# Side-chain replacements in a minibinder for anaerobic ribonucleoside-triphosphate reductase-activating protein

How can two helices grip a surface made of loops? This site on the bacterial anaerobic ribonucleoside-triphosphate reductase-activating protein mixes hydrophobic side chains with charged groups and exposed backbone. A binder must cover the greasy parts without leaving polar groups stranded away from water.

Target sequence: MNNWRYAGIEYDDVANGIGLGAVFFTQGCPHQCPECQNPQTWSKDGGIKFTDSVLDQLMQYYYDIQYASRLTLSGGDPLANPELTYRIIFKFKTIFPQKAVWLYTGYKFEDFAFNVPATQNEALIQKIVRLCNVIVDGKFEIDKRDITLQFMGSSNQRIIDVQKSLKSNQTVLWNDMNGGNT

Starting binder, 66 residues: GLSPKNQKEFEKLLRKIKKQLDNQRQIVKADPGPSGKRHKRLDRIFDRQLEKDRKRLYALYEALDQ

Backbone model:
Amino acid sequence: MNNWRYAGIEYDDVANGIGLGAVFFTQGCPHQCPECQNPQTWSKDGGIKFTDSVLDQLMQYYYDIQYASRLTLSGGDPLANPELTYRIIFKFKTIFPQKAVWLYTGYKFEDFAFNVPATQNEALIQKIVRLCNVIVDGKFEIDKRDITLQFMGSSNQRIIDVQKSLKSNQTVLWNDMNGGNT
Amino acid sequence: GLSPKNQKEFEKLLRKIKKQLDNQRQIVKADPGPSGKRHKRLDRIFDRQLEKDRKRLYALYEALDQ
């Protein structure tokens, strides 16, 4: 049995992506950014035990609230727990192929999205990326914090249109908060 | 309360946050489906988010006044 852990789930979120959805917070983060908003998520040994019941509950939310259109992966760093992250995103896209996946990571998109994978983790991260609609990349930087930025904590972060980026083999930013560039 | 300068800046940034949330609200309300009970639930969700954002913004300006 896998000993996956997660930090929590926020339902009815409108702050971490376009539209309405849940935010799944993974546990484990290697970045340890100064003034991190979620330092309790750094340790891989913290958080709550993940079970299939938790996954079923998350899917049930989207059955019950059909106008919830987006699932957000955040936390610690979802790419630091790629097995759990992939299990969640794969299940979600299998049941709800028309709903969007947003993912927050402290890694830079160019460091993981276009490489030829050399390890099982890298291959798994590539599978995750192919299922994402939007990735917000970049570490939180306190000296660039701006509470009025939408979907970002600090101005160094980027909102990336993942599918357009993969299609063009180069990073394409998501540049219309009203969804005009989907 | 806040100093006059910080009160003015707080109100300016709060208006920006309100506009961002109103745009989000319109996007979700445009999704097809039953409108009456859905819209009341959505209004409650967005009102809670605005209040959460207002409190966080106010606390930041309150700290600057110290």
């Amino acid at each position: 049995m896998n000993n996956w852990r997660y930090a929590g789930i926020e339902y009815d979120d409108v702050a971490n992506g376009i539209g309405l959805g849940a935010v799944f917070f993974t546990q484990g983060c290697p970045h340890q950014c100064p003034e991190c908003q979620n330092p309790q998520t750094w340790s891989k040994d913290g958080g709550i035990k993940f079970t299939d019941s938790v996954l079923d509950q998350l899917m049930q939310y989207y059955y019950d609230i059909q106008y919830a259109s987006r699932l957000t992966l955040s936390g610690g760093d979802p790419l630091a727990n790629p097995e759990l992250t992939y299990r969640i995103i794969f299940k979600f896209k299998t049941i709800f192929p028309q709903k969007a996946v947003w993912l927050y990571t402290g890694y830079k998109f160019e460091d993981f999205a276009f490489n030829v994978p050399a390890t099982q983790n890298e291959a798994l991260i590539q599978k995750i990326v192919r299922l994402c609609n939007v990735i917000v990349d970049g570490k939180f930087e306190i000296d660039k914090r701006d509470i009025t930025l939408q979907f970002m904590g600090s101005s160094n972060q980027r909102i990336i249109d993942v599918q357009k980026s993969l299609k063009s083999n180069q990073t394409v930013l998501w540049n219309d908060m009203n969804g005009g560039n989907t | 309360g806040l100093s006059p300068k910080n009160q003015k800046e707080f109100e300016k940034l709060l208006r920006k946050i309100k506009k961002q949330l109103d745009n989000q609200r319109q996007i979700v309300k445009a999704d097809p489906g039953p409108s009456g009970k859905r819209h009341k639930r959505l209004d409650r969700i967005f009102d809670r988010q605005l209040e959460k954002d207002r409190k966080r913004l106010y606390a930041l300006y309150e700290a600057l006044d110290q």

All structures and binding outcomes here are computer predictions, with no measurement behind them. Each design makes one replacement in the incumbent, the best binder so far, and is compared with it.

## Leucine 42 to arginine

What follows from placing a charge here in helix 2?

Result: Binding is predicted to weaken sharply. Leu42 rests against target Tyr67, whereas the arginine variant has no reliable bound arrangement. A charged group probably suits this hydrophobic contact poorly.

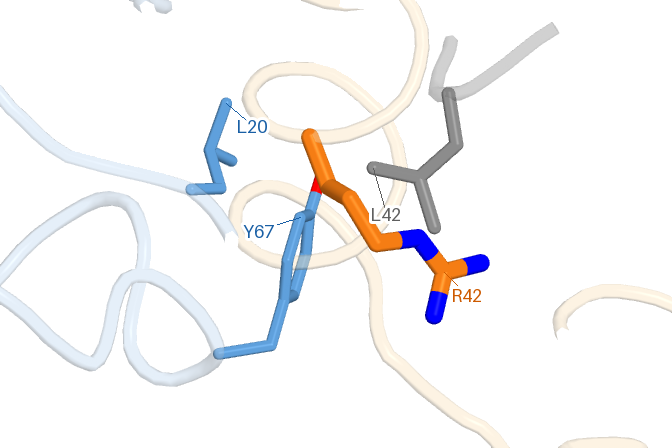
Leucine 42 (gray) to arginine (orange), overlaid on the earlier pose, with target Leu20 and Tyr67 (blue). Here and below, any dashes link polar atoms that lie close in one sampled model; the description keeps to bonds found in a majority of the models.

## Glutamine 24 to phenylalanine

Can a ring stand in for this helix 1 amide?

Result: The design is far less likely to bind, by the model. Gln24 hydrogen-bonds to the target backbone at Val14, Gly17 and Gly19 while touching Ile18 and Phe151. Phenylalanine cannot make those bonds, which may explain why no convincing complex emerges.

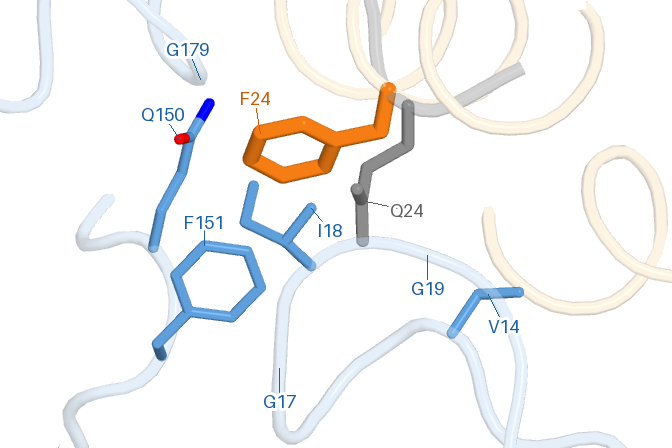
Glutamine 24 to phenylalanine, with target Val14, Gly17, Ile18, Gly19 and Phe151.

## Glutamine 20 to asparagine

Does the length of this amide matter?

Result: Shortening is predicted to be tolerated, without gain. Both residues hydrogen-bond to the backbone of target Thr148 and touch Gln150. Asparagine adds a backbone hydrogen bond with Gln150, but the incumbent stays.

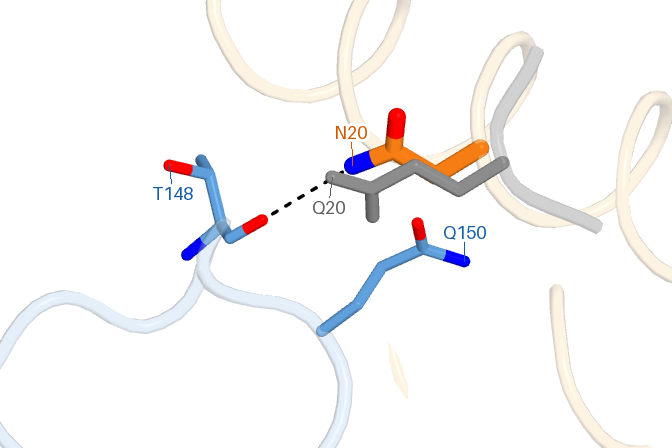
Glutamine 20 to asparagine, with target Thr148 and Gln150.

## Valine 28 to asparagine

How does a polar residue fare late in helix 1?

Result: It is expected to hurt badly. Val28 lies against target Gly19, and the variant cannot be placed with confidence. The amide may lose its water there without finding a partner.

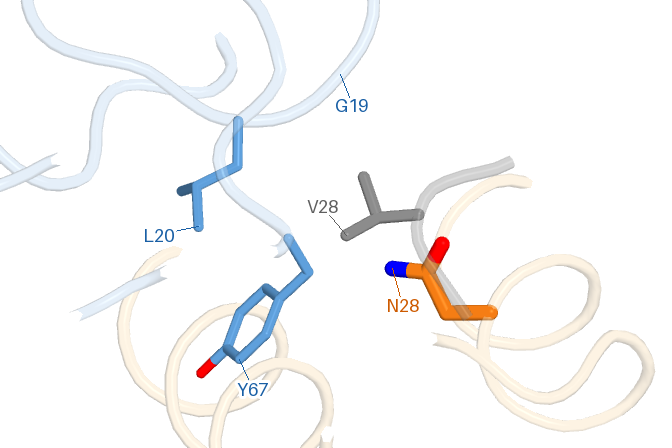
Valine 28 to asparagine, overlaid on the earlier pose, with target Gly19, Leu20 and Tyr67.

## Phenylalanine 46 to glutamine

What if this helix 2 ring becomes an amide?

Result: The replacement is predicted to be very damaging. Phe46 covers target Val14, while glutamine leaves the binding geometry uncertain. Lost hydrophobic character is a plausible cause.

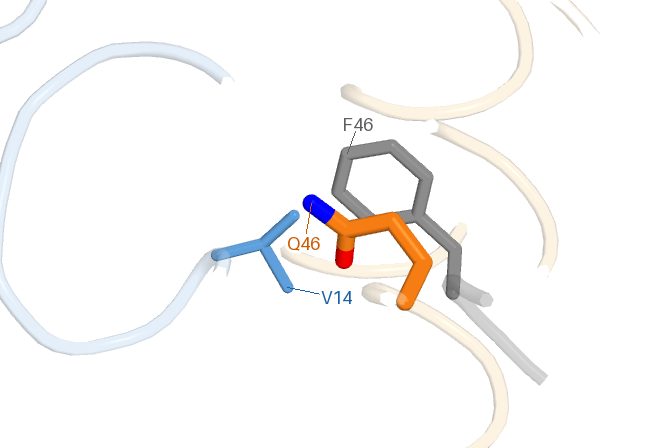
Phenylalanine 46 to glutamine, overlaid on the earlier pose, with target Val14.

## Leucine 13 to glycine

What does removing a helix 1 side chain do?

Result: It is predicted to strengthen binding greatly, and this design becomes the incumbent. Leu13 presses on target Thr148, which glycine only grazes. Removing bulk may let the target loop settle closer, though the contacts alone do not explain the gain.

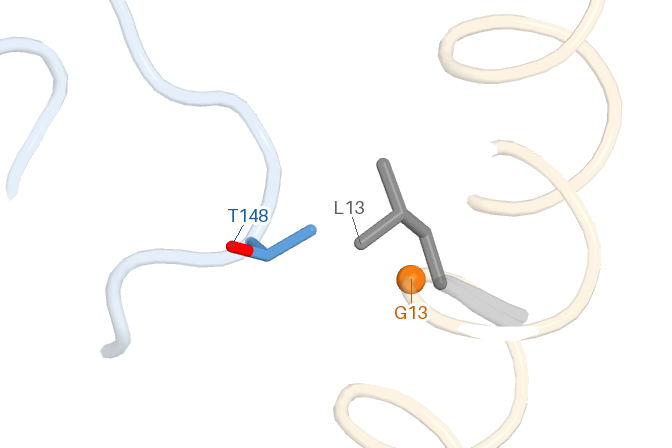
Leucine 13 to glycine, with target Thr148.

## Glutamine 20 to histidine

With Gly13 carried forward, how does a polar ring compare with an amide?

Result: The two come out about level in the prediction. Histidine keeps the hydrogen bond to the backbone of target Thr148 and the contact with Gln150. As with asparagine, that bonding ability seems to matter more than shape.

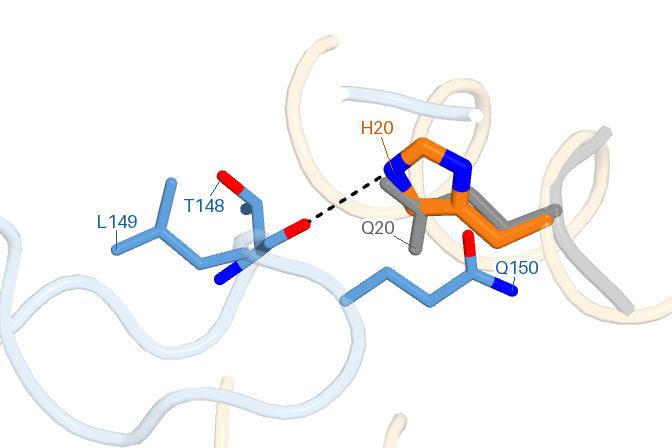
Glutamine 20 to histidine, with target Thr148, Leu149 and Gln150.

## Phenylalanine 46 to valine

Can a small hydrophobic residue serve here?

Result: Valine is predicted to be tolerated. It gives up the contact with target Val14, and binder Arg41 and Leu42 lose target Tyr67. Meanwhile, binder Val28 reaches Tyr67 and binder Gln49 meets target Ala15. Hydrophobicity may count more than size, although glutamine's result comes from a binder lacking Gly13.

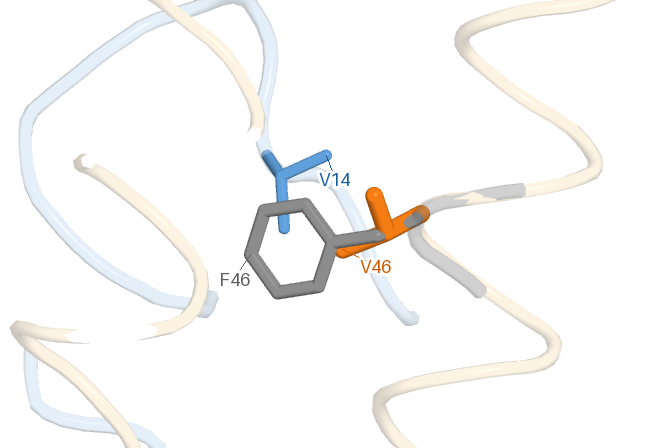
Phenylalanine 46 to valine, with target Val14.

## Isoleucine 45 to arginine

What does a positive charge do beside target Asp12?

Result: Predicted binding hardly moves. Ile45 touches target Asp12, Val14 and Leu20; arginine drops Leu20 and adds a hydrogen bond to the Asp12 backbone. Contacts around target Tyr67 also shift, so gains and losses may cancel.

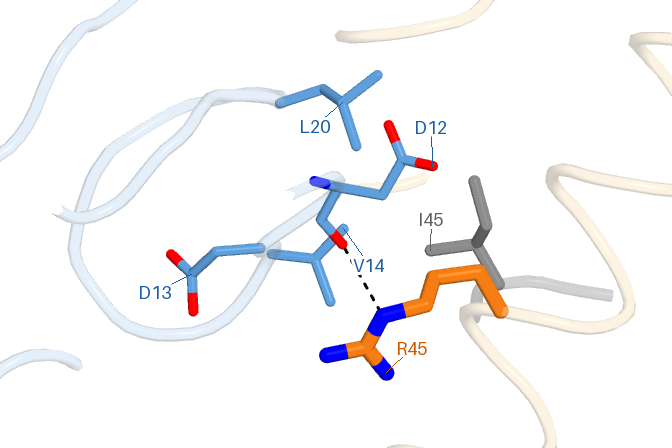
Isoleucine 45 to arginine, with target Asp12, Asp13, Val14 and Leu20.

## Leucine 60 to tyrosine

Does extra bulk matter near the end of helix 2?

Result: It is expected neither to help nor to hurt. Either residue leans on target Ile147. Binder Ile17 loses target Thr148, and binder Arg41 its bond to target Tyr67, at no evident cost.

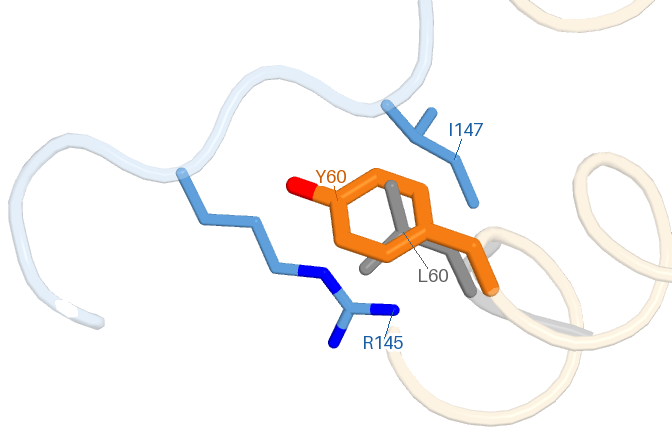
Leucine 60 to tyrosine, with target Arg145 and Ile147.

## Lysine 16 to tyrosine

How does a phenol compare with a flexible amine in helix 1?

Result: The design comes out behind in the prediction. Tyrosine still touches target Thr148 but lacks lysine's hydrogen bond to it. Either that loss or the rigid ring's bulk could be responsible.

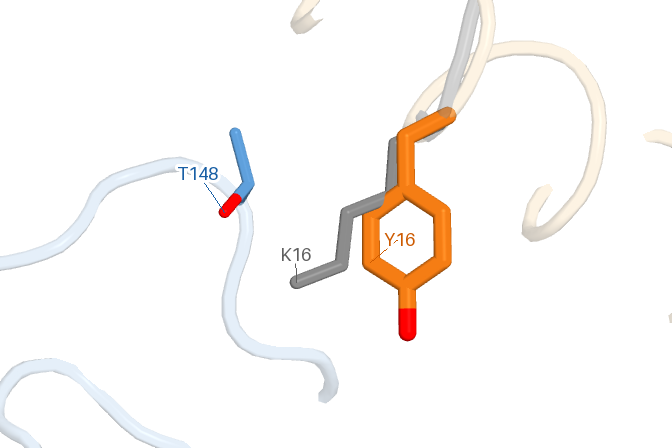
Lysine 16 to tyrosine, with target Thr148.

## Arginine 38 to leucine

What happens without this charge early in helix 2?

Result: The design is about as likely to bind, by the model. Leucine takes over arginine's contact with target Tyr67. That ring gains binder Val28 and Pro34 as neighbours while losing Asp31 and the Arg41 hydrogen bond.

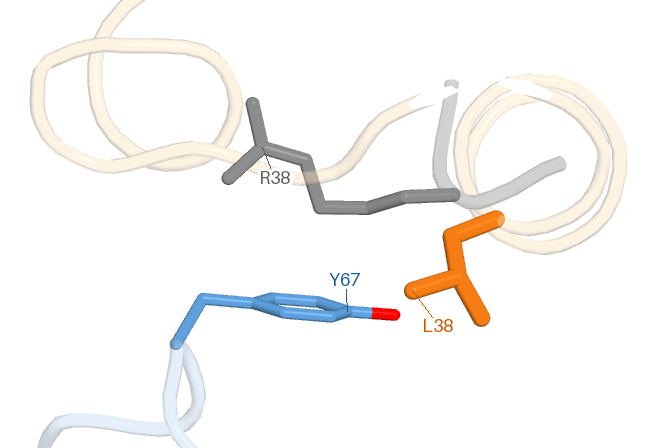
Arginine 38 to leucine, with target Tyr67.

## Arginine 38 to valine

And with a still shorter side chain?

Result: Predicted binding is essentially unchanged. Valine also reaches target Tyr67, though binder Asp31 no longer does. The charge at position 38 appears dispensable.

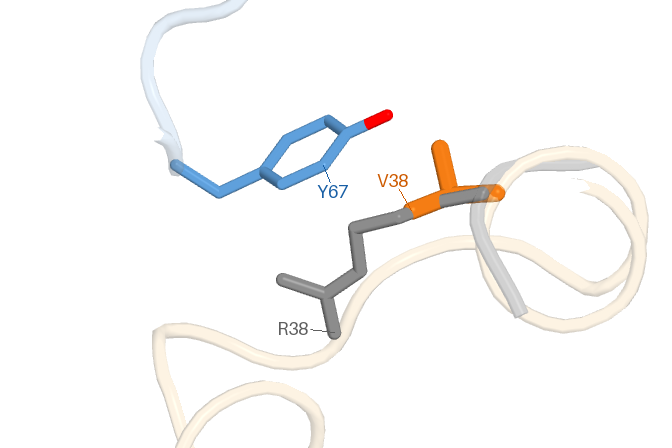
Arginine 38 to valine, with target Tyr67.

## Leucine 42 to phenylalanine

How does an aromatic neighbour suit target Tyr67?

Result: It is predicted to weaken binding. Leucine sits against Tyr67, but phenylalanine scarcely meets it, and binder Asp31 and Arg41 lose it too. Other designs shed such contacts harmlessly, so poor accommodation of the larger ring may be the cause.

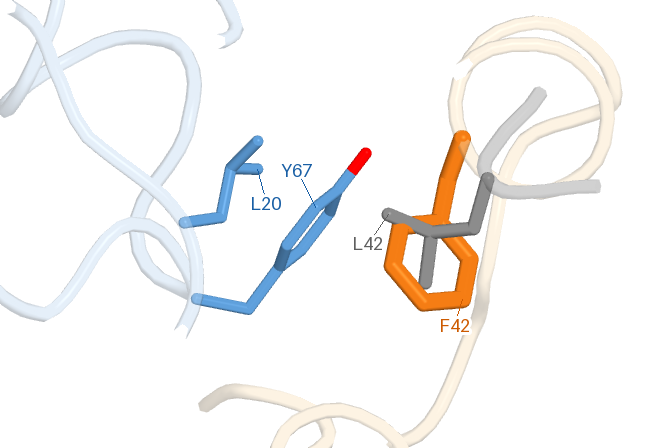
Leucine 42 to phenylalanine, with target Leu20 and Tyr67.

## Proline 32 to alanine

What comes of replacing the proline at the end of helix 1?

Result: The replacement is predicted to be advantageous and joins Gly13 in the incumbent. Proline has no consistent target contact, whereas alanine meets target Tyr67. Binder Asp31 and Arg41 release that ring, and binder Ile45 leaves target Leu20. A less constrained helix end may present alanine's methyl group to the tyrosine.

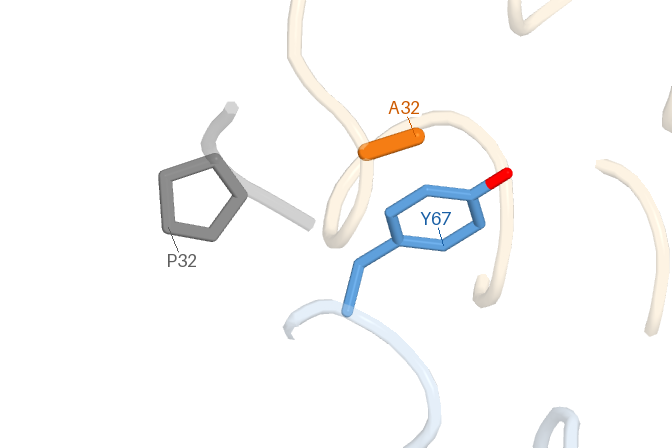
Proline 32 to alanine, with the earlier binder overlaid on the new pose beside target Tyr67.

## Isoleucine 27 to asparagine

With Gly13 and Ala32 in place, can this position turn polar?

Result: Asparagine is predicted to be tolerated. Isoleucine's contact with target Ile18 disappears, as does that of binder Val28 with target Leu20. A hydrogen bond from binder Lys16 to target Thr148, and binder Gln49 meeting target Ala15, may compensate.

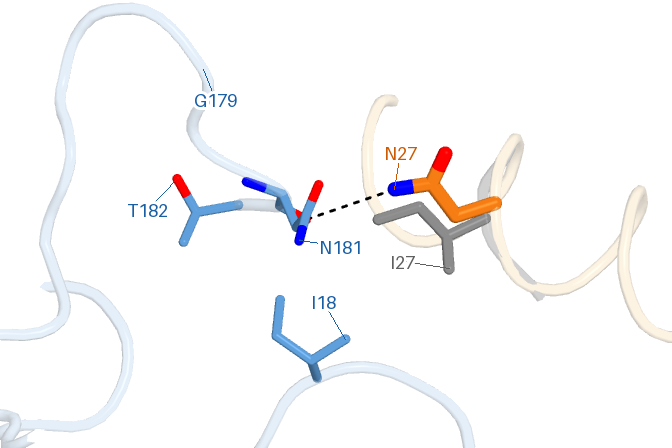
Isoleucine 27 to asparagine, with target Ile18, Gly179, Asn181 and Thr182.

## Leucine 60 to histidine

How does a polar ring fare against target Ile147?

Result: The prediction shows a near tie, and the incumbent stays. Histidine keeps leucine's contact with Ile147, as tyrosine does. Binder Lys16 regains its hydrogen bond to target Thr148 without evident benefit.

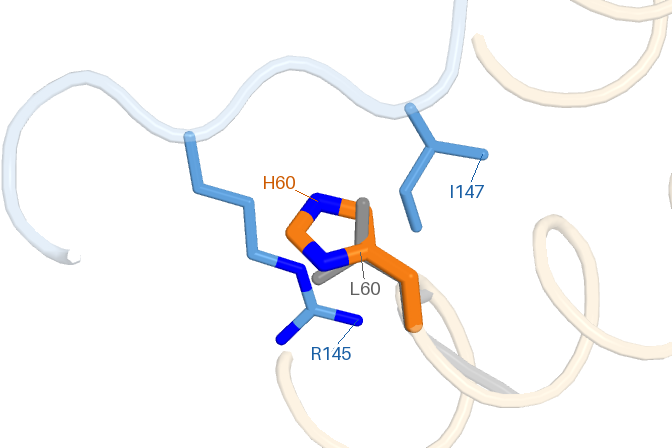
Leucine 60 to histidine, with target Arg145 and Ile147.

## What this target wants from a binder

The best design combines leucine 13 to glycine with proline 32 to alanine. It comes out far ahead of the start in the prediction, with a confidently modelled interface.

Final sequence: GLSPKNQKEFEKGLRKIKKQLDNQRQIVKADAGPSGKRHKRLDRIFDRQLEKDRKRLYALYEALDQ

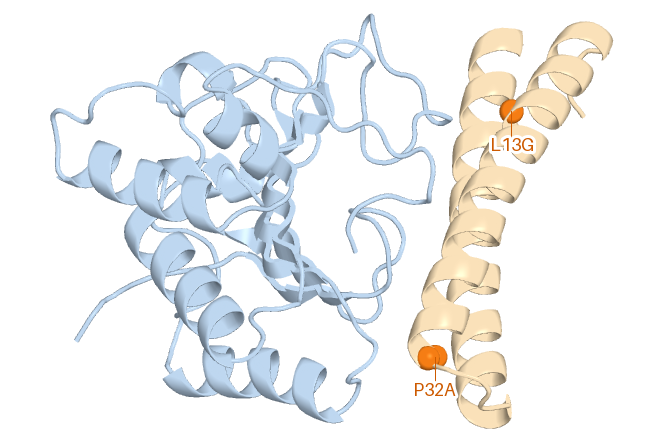
The final complex, with the target pale blue, the binder pale orange and the changed positions 13 and 32 as orange spheres.

The predictions favor a polar anchor with hydrophobic support. Binder Gln24 bonds to the target's loop backbone, while binder Val28, Leu42 and Phe46 cover target Gly19, Tyr67 and Val14, respectively. Near target Thr148, they favor a binder with glycine at 13, lysine at 16 and a hydrogen-bonding side chain at 20. Beside target Tyr67, alanine is preferred to proline at binder position 32.

Binder positions 27, 38, 45 and 60 accept the replacements tried, and 46 accepts valine, all without predicted gain. The model argues against arginine or phenylalanine at 42, amides at 28 or 46, and aromatic rings in place of Lys16 or Gln24.